# Fitting a nanobody to a YlxR domain protein

How can one binder satisfy charges of both signs while also covering tryptophan and proline rings? That is the problem posed by this site on a YlxR domain-containing protein from Cyanobacteriota, where charged groups need partners or water and their nonpolar neighbours favor burial.

All structures and changes in binding here come from computation, and none has been checked by experiment.

Target: MKNQRRCVACRQLAGKETFWRFVRLYPSHQVQLDQGMGRSAYLCPNPDCLRVAQKKNRLGHALRTSVPEELYQSLWQRLANPSEMTSPCGDVSESTTCSRSQPL

Starting nanobody: EVQLLESGGGEVQPGGSLRLSCAASGFTFPQYWMSWYRQAPGKQREWVSVIDREGDAQYAESVKGRFTISRDNAKNTLYLQMSSLRAEDTAVYYCVRIANALIGGRWKIFLYWGQGTLVTVKP

Computed backbone of the complex, before any changes:
Amino acid sequence: MKNQRRCVACRQLAGKETFWRFVRLYPSHQVQLDQGMGRSAYLCPNPDCLRVAQKKNRLGHALRTSVPEELYQSLWQRLANPSEMTSPCGDVSESTTCSRSQPL
Amino acid sequence: EVQLLESGGGEVQPGGSLRLSCAASGFTFPQYWMSWYRQAPGKQREWVSVIDREGDAQYAESVKGRFTISRDNAKNTLYLQMSSLRAEDTAVYYCVRIANALIGGRWKIFLYWGQGTLVTVKP
């Protein structure tokens, strides 16, 4: 498929909408989420992949620049504290169907 | 049946300390990421901290340096050591099990909640 990308942590190949996109902007080399033009890297928005990317510097290697710790802190907030979700279940959005734990 | 039973809440003076515990059962505790959330009166739920399967932790900025999450996988128990407590830390604290799945091409996070334990920091 034309729009496939690969997670820098788990290497999963999927449509680009599955991932967070990180962009190293030209010429500043500042790294930002989703918007902008420049070298890009992709990461599954889940705790396991975020942990690996942070511990192994996978975003920094893929973007060939430093990734500030503040970015990682904001990503953890995104995963753990959904600004649009107040649901007590396992979904980050209250308006979604996940108001209950999935069987595991 | 999955159960998360929190304990250790109570009243404390500002600057004081408390240790919360969460006894887990009904699932393979060592295989899950675990977390603490809190809800102050009249406020939305707020993430406090998360710990991975190996014991590595991340913290909300408001508690970093004051709170420590830990786990004992042999005892199926999650802990939150709270120090330098402030009035704004008054809340019901919830033990939470985290799971995730890729559903319909999108990642979803699933939280299983305990009953909560009340922490009151007296003014």
């Amino acid at each position: 498929m034309k729009n496939q990308r690969r997670c820098v942590a788990c290497r999963q190949l999927a449509g680009k909408e599955t991932f967070w996109r990180f962009v190293r902007l030209y010429p500043s080399h500042q790294v930002q989420l989703d918007q902008g033009m420049g070298r890009s890297a992709y990461l599954c928005p889940n705790p396991d992949c975020l942990r690996v990317a942070q511990k192994k510097n996978r975003l920094g290697h893929a973007l060939r620049t430093s990734v500030p710790e503040e970015l990682y802190q904001s990503l953890w907030q995104r995963l753990a504290n959904p600004s649009e979700m107040t649901s007590p279940c396992g979904d980050v959005s209250e308006s979604t169907t996940c108001s209950r734990s999935q069987p595991l | 049946e999955v159960q998360l039973l929190e304990s250790g809440g109570g009243e404390v003076q500002p600057g004081g300390s408390l240790r919360l515990s969460c006894a887990a059962s009904g699932f393979t505790f060592p295989q899950y990421w675990m977390s603490w959330y809190r809800q102050a009166p009249g406020k939305q739920r707020e993430w406090v901290s998360v710990i991975d399967r190996e014991g590595d932790a991340q913290y909300a900025e408001s508690v970093k340096g004051r709170f420590t999450i830990s786990r004992d996988n042999a005892k199926n128990t999650l802990y939150l050591q709270m120090s330098s407590l402030r009035a704004e830390d008054t809340a019901v604290y919830y033990c939470v099990r985290i799971a995730n799945a890729l559903i319909g091409g999108r990642w979803k996070i699933f939280l299983y909640w305990g009953q909560g334990t009340l922490v009151t920091v007296k003014p």

Numbering is sequential along each chain, with no antibody scheme. Each candidate is made from and compared with the reference, the best design so far, initially the starting nanobody. Substitutions are always in the binder and carry forward only where stated.

## 1. Position 110

What does tyrosine in place of Phe110 do?

Prediction: It is expected to weaken binding. Phe110, in the CDR3 loop, only grazes target Gln102. The added hydroxyl may be awkward to accommodate, but the candidate cannot be placed reliably on the target, so its contacts are unknown.

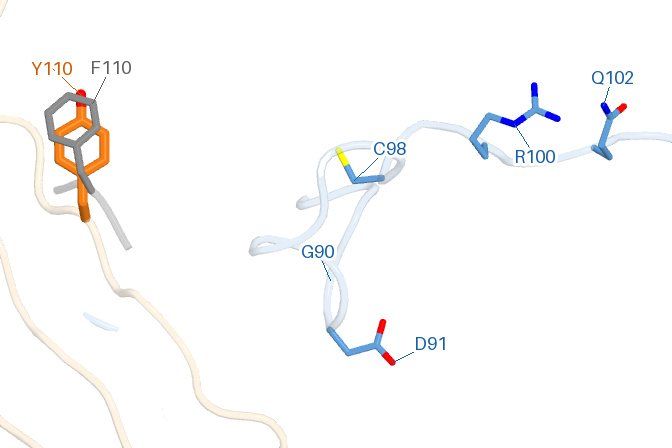
Tyrosine (orange) in place of binder Phe110 (gray), with target Asp91, Arg100 and Gln102 (blue). The close-ups each come from a single predicted structure, whose polar contacts are dashed; the text counts only contacts that most of the models share.

## 2. Positions 52 and 105

What about tyrosine in place of both Asp52 and Gly105?

Prediction: Modelled binding weakens. In the reference, Asp52 in CDR2 forms a salt bridge with target Arg51, and the Gly105 backbone in CDR3 hydrogen-bonds to target Thr18. Neutral tyrosine cannot make that bridge, although the new arrangement is uncertain and either substitution could be responsible.

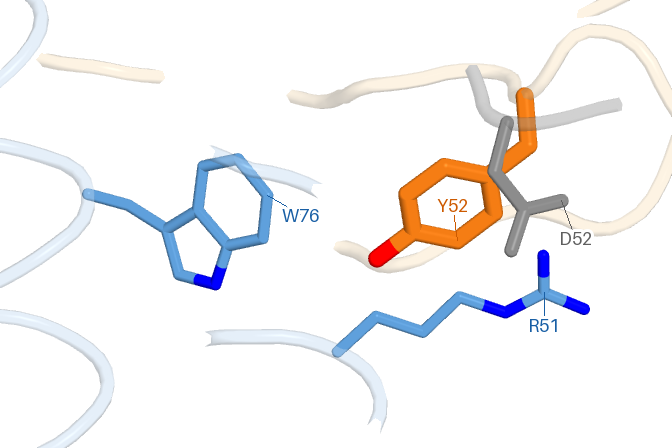
Tyrosine in place of binder Asp52, with target Arg51 and Trp76.

## 3. Position 110

How does threonine fare in place of Phe110?

Prediction: Much weaker binding is expected. Threonine is small and branched, so losing the ring's bulk may matter. No dependable pose emerges, and phenylalanine's light contact with target Gln102 does not explain so large an effect.

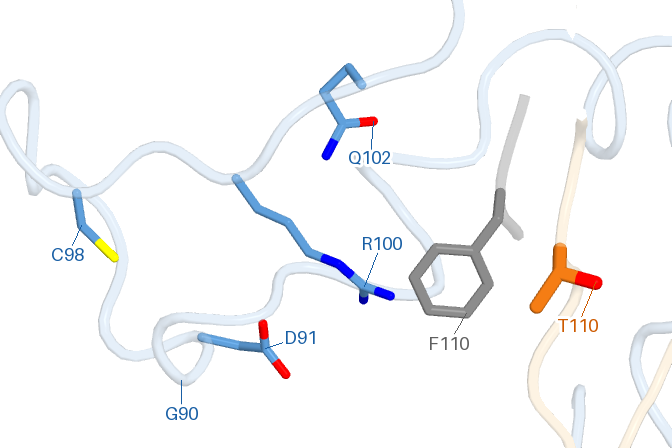
Threonine in place of binder Phe110, with target Asp91, Arg100 and Gln102.

## 4. Positions 105 and 107

What follows from glutamine in place of Gly105 and valine in place of Trp107?

Prediction: The pair is predicted to weaken binding greatly. Trp107 in CDR3 lies against target Thr18, Cys44, Pro45 and Asn46. Valine offers less surface, while glutamine may restrict the backbone that bonds to Thr18. The new contacts are unresolved.

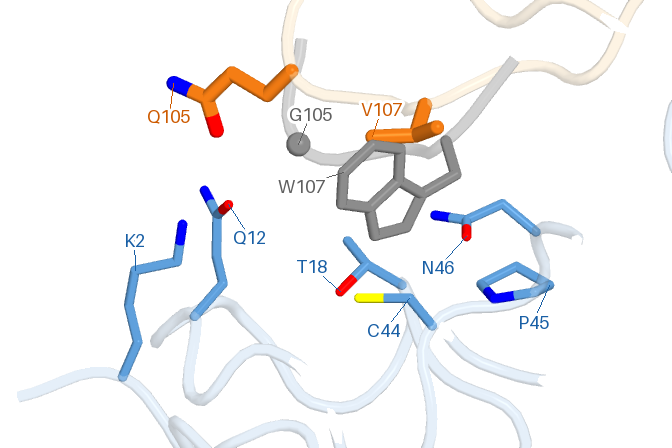
Glutamine and valine in place of binder Gly105 and Trp107, with target Thr18, Cys44, Pro45 and Asn46.

## 5. Position 107

And valine in place of Trp107 alone?

Prediction: Computed binding again falls sharply, so this substitution suffices for a large loss. Its placement is uncertain, but valine is probably too short to cover the target's Cys44 to Asn46 loop as tryptophan does.

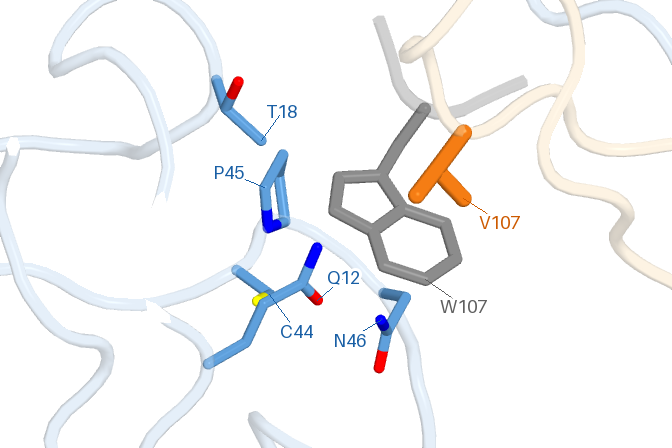
Valine in place of binder Trp107, overlaid on the reference pose, with target Cys44, Pro45 and Asn46.

## 6. Positions 58 and 109

What happens with phenylalanine in place of Gln58 and alanine in place of Ile109?

Prediction: Binding is expected to weaken. Gln58 in CDR2 rests against target Trp76, and Ile109 in CDR3 brushes target Pro47 and Leu79. One substitution removes a polar amide and the other trims nonpolar surface. Their effects cannot be separated, and the resulting geometry is unclear.

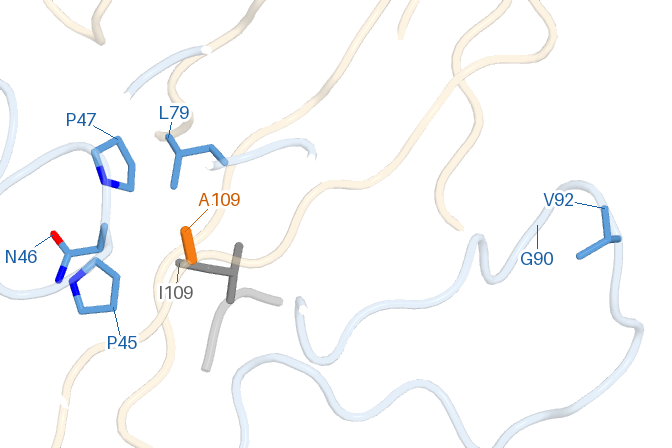
Alanine in place of binder Ile109, with target Pro47 and Leu79.

## 7. Positions 58 and 107

How about leucine in place of Gln58 with tyrosine in place of Trp107?

Prediction: Together they weaken modelled binding. Leucine changes the side chain facing target Trp76, and tyrosine offers a smaller ring to the loop around target Pro45. Either could fit less well, but there is no trustworthy structure to inspect.

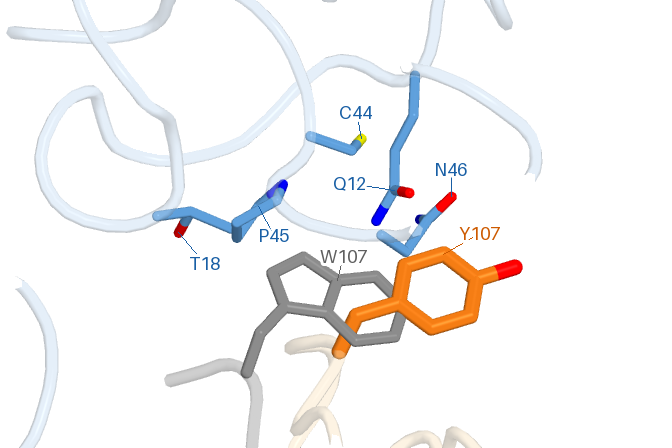
Tyrosine in place of binder Trp107, with target Thr18, Cys44, Pro45 and Asn46.

## 8. Positions 107 and 108

What if tyrosine in place of Trp107 accompanies histidine in place of Lys108?

Prediction: This too is predicted to weaken binding, with the pose unsettled. Lys108 in CDR3 has no lasting target contact in the reference, which casts suspicion on the loss of tryptophan, though tyrosine is not tested alone.

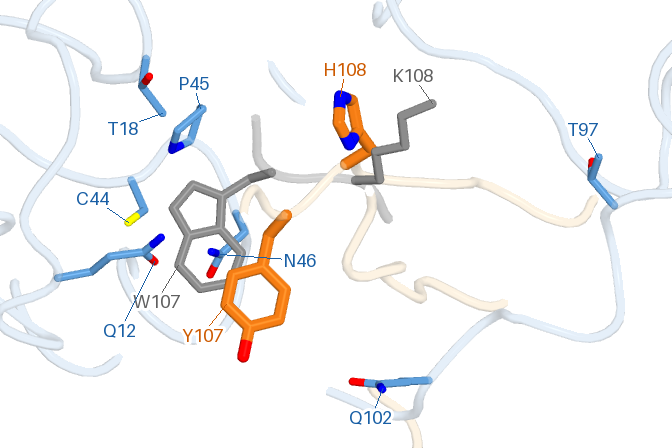
Tyrosine and histidine in place of binder Trp107 and Lys108, with target Pro45, Asn46 and Gln102.

## 9. Positions 52 and 112

What comes of leucine in place of Asp52 and phenylalanine in place of Tyr112?

Prediction: Computed binding declines. Leucine has no charge to offer target Arg51, while phenylalanine removes the hydroxyl from a CDR3 residue that meets target Ser101. The forfeited salt bridge is a plausible cause, but the paired substitutions and an uncertain structure leave that open.

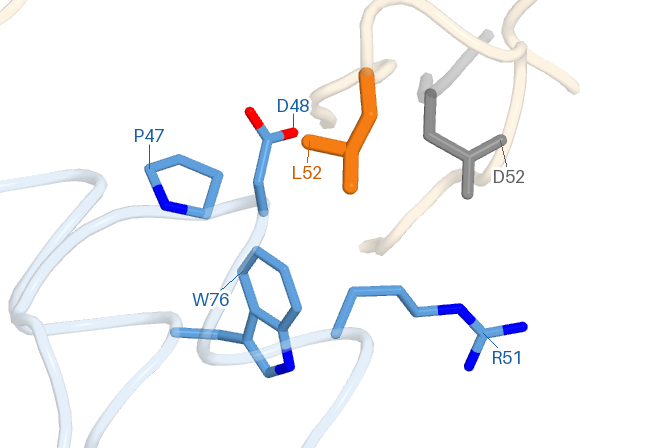
Leucine in place of binder Asp52, with target Asp48, Arg51 and Trp76.

## 10. Positions 98 and 99

What happens with valine in place of Ile98 and serine in place of Ala99?

Prediction: The pair is predicted to strengthen binding greatly, and this candidate becomes the reference. Neither original CDR3 residue touches the target consistently. Afterwards Val98 grazes target Pro47, Ser99 still has no regular partner, and the nanobody sits differently. These contacts explain little; a smaller side chain and an added hydroxyl may instead help the loop settle.

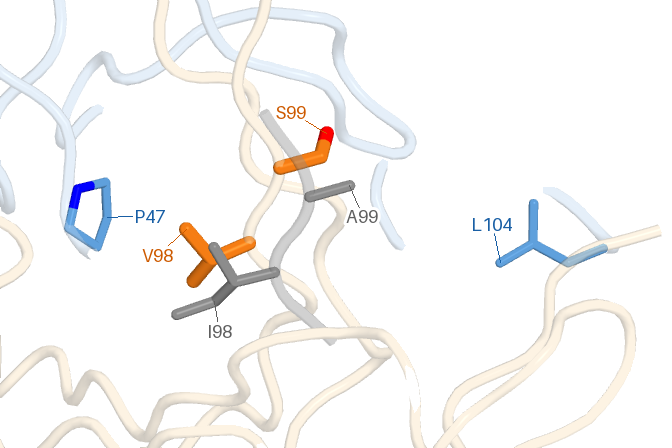
Valine and serine in place of binder Ile98 and Ala99, with target Pro47 and Leu104.

## 11. Position 108

How does arginine fare in place of Lys108?

Prediction: Stronger binding is expected, and arginine joins the reference. In the shifted pose, Lys108 lies against target Glu84 and forms a salt bridge with it. Arginine keeps the positive charge, spread over a broader group, yet only brushes Glu84. The contacts do not account for the gain.

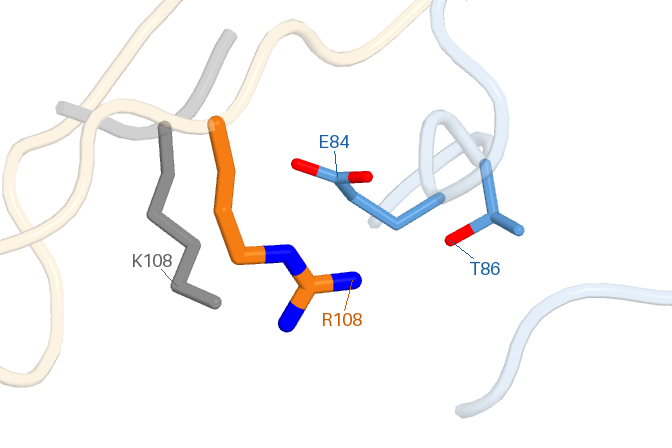
Arginine in place of binder Lys108, with target Glu84 and Thr86.

## 12. Positions 105 and 109

What about tyrosine in place of Gly105 and glycine in place of Ile109?

Prediction: Modelled binding weakens substantially. Ile109 now rests on target Pro82, and glycine has no side chain to take over. Tyrosine may also disturb the backbone hydrogen bond to target Thr18. Either could contribute, and the new contacts are unknown.

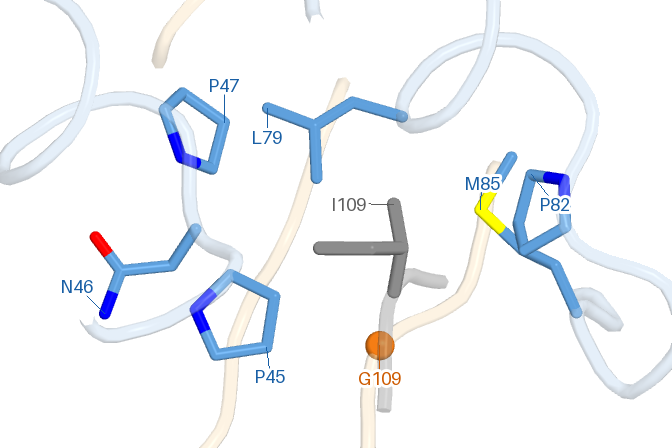
Glycine in place of binder Ile109, overlaid on the reference pose, with target Leu79, Pro82 and Met85.

## 13. Position 112

What does phenylalanine in place of Tyr112 do alone?

Prediction: It is expected to weaken binding greatly. Neither ring keeps a stable target contact here, and binder Tyr32 even gains packing and a hydrogen bond with target Glu94. The interface leaves the loss unexplained; perhaps the hydroxyl supports the nanobody's own loop.

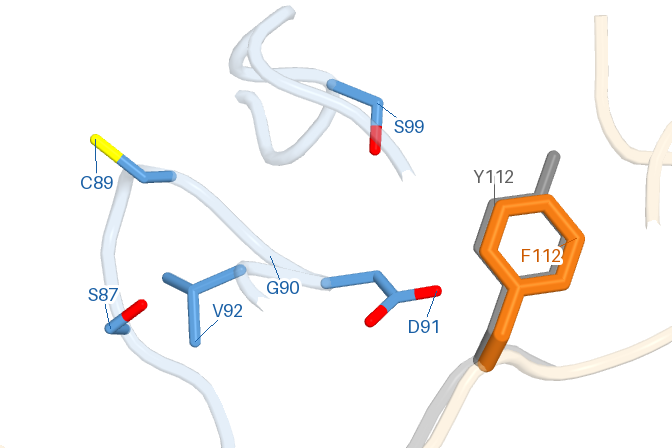
Phenylalanine in place of binder Tyr112, with target Ser87, Asp91 and Val92.

## 14. Positions 28 and 110

What follows from proline in place of Thr28 and threonine in place of Phe110?

Prediction: Computed binding drops steeply, and no reliable pose results. Thr28 in CDR1 has no consistent target partner, whereas Phe110 now lies against target Thr86. Candidate 3 suggests that losing the ring matters, though proline could also constrain CDR1.

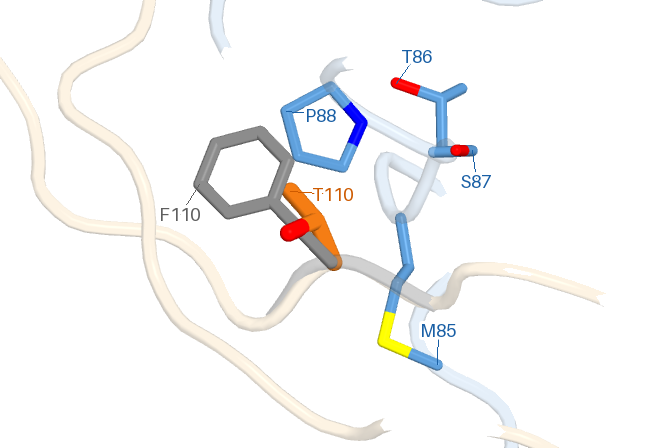
Threonine in place of binder Phe110, overlaid on the reference pose, with target Met85 and Thr86.

## 15. Position 110

How about histidine in place of Phe110?

Prediction: Far weaker binding is expected. Histidine is aromatic, but smaller and more polar than the ring that meets target Thr86. Although its contacts are uncertain, the tyrosine, threonine and histidine results together suggest a preference for a large nonpolar ring.

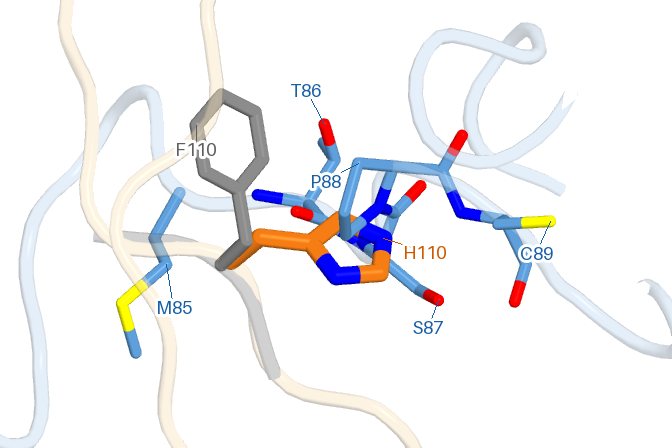
Histidine in place of binder Phe110, overlaid on the reference pose, with target Met85, Thr86 and Pro88.

## 16. Position 100

What does serine in place of Asn100 do?

Prediction: It is predicted to strengthen binding and is kept. Asn100 in CDR3 lightly touches target Asn46, Pro47 and Asp48; serine brushes only the first two. The nanobody shifts, and its Ile109 gains packing against target Leu79, so the shorter side chain may allow a closer fit nearby.

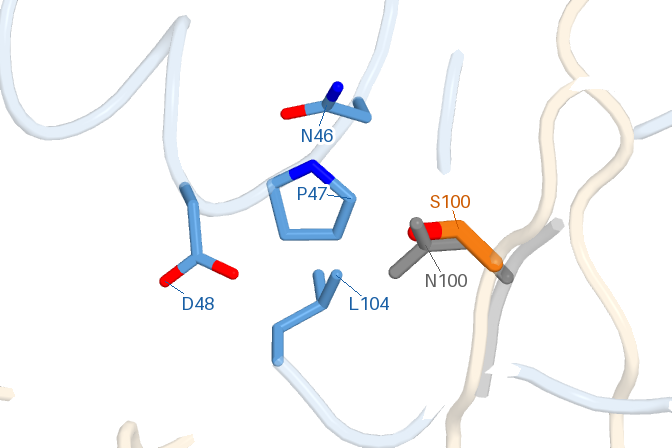
Serine in place of binder Asn100, with target Asn46, Pro47 and Asp48.

## The resulting design

Candidate 16 is the best overall, with predicted binding far stronger than that of the start. It carries Val98, Ser99, Ser100 and Arg108.

Final nanobody: EVQLLESGGGEVQPGGSLRLSCAASGFTFPQYWMSWYRQAPGKQREWVSVIDREGDAQYAESVKGRFTISRDNAKNTLYLQMSSLRAEDTAVYYCVRVSSALIGGRWRIFLYWGQGTLVTVKP

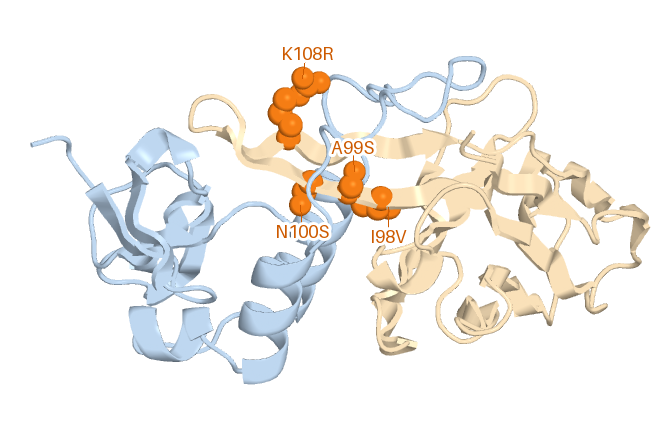
The final complex, with the target pale blue, the binder pale orange and side chains that differ from the start as orange spheres.

## What this target wants

The predictions favor complementary charges around an aromatic core. Binder Asp52 and Glu54 pair with target Arg51, binder Asp56 with target Lys55, and binder Arg53 with target Asp48. The binder's Trp33, Trp47, Val50 and Gln58 gather around target Trp76, while its Tyr37 hydrogen-bonds to the backbone of target Ala80. Most of these positions are never varied, so their importance is inferred from the modelled structure.

In CDR3, the favored design offers broad Trp107 to the loop around target Pro45, nonpolar Ile109 to target Leu79 and Pro82, Leu111 to target Met85, and the Gly105 backbone to target Thr18. The predictions also prefer valine with serine at binder positions 98 and 99, a compact serine at 100 and arginine at 108.

They argue against shrinking binder Trp107, making Phe110 smaller or more polar, and removing the hydroxyl of Tyr112, even though the last two make little direct contact. With less certainty, since the evidence comes from paired substitutions, they also discourage neutralizing Asp52, making Gln58 nonpolar, enlarging Gly105 or trimming Ile109.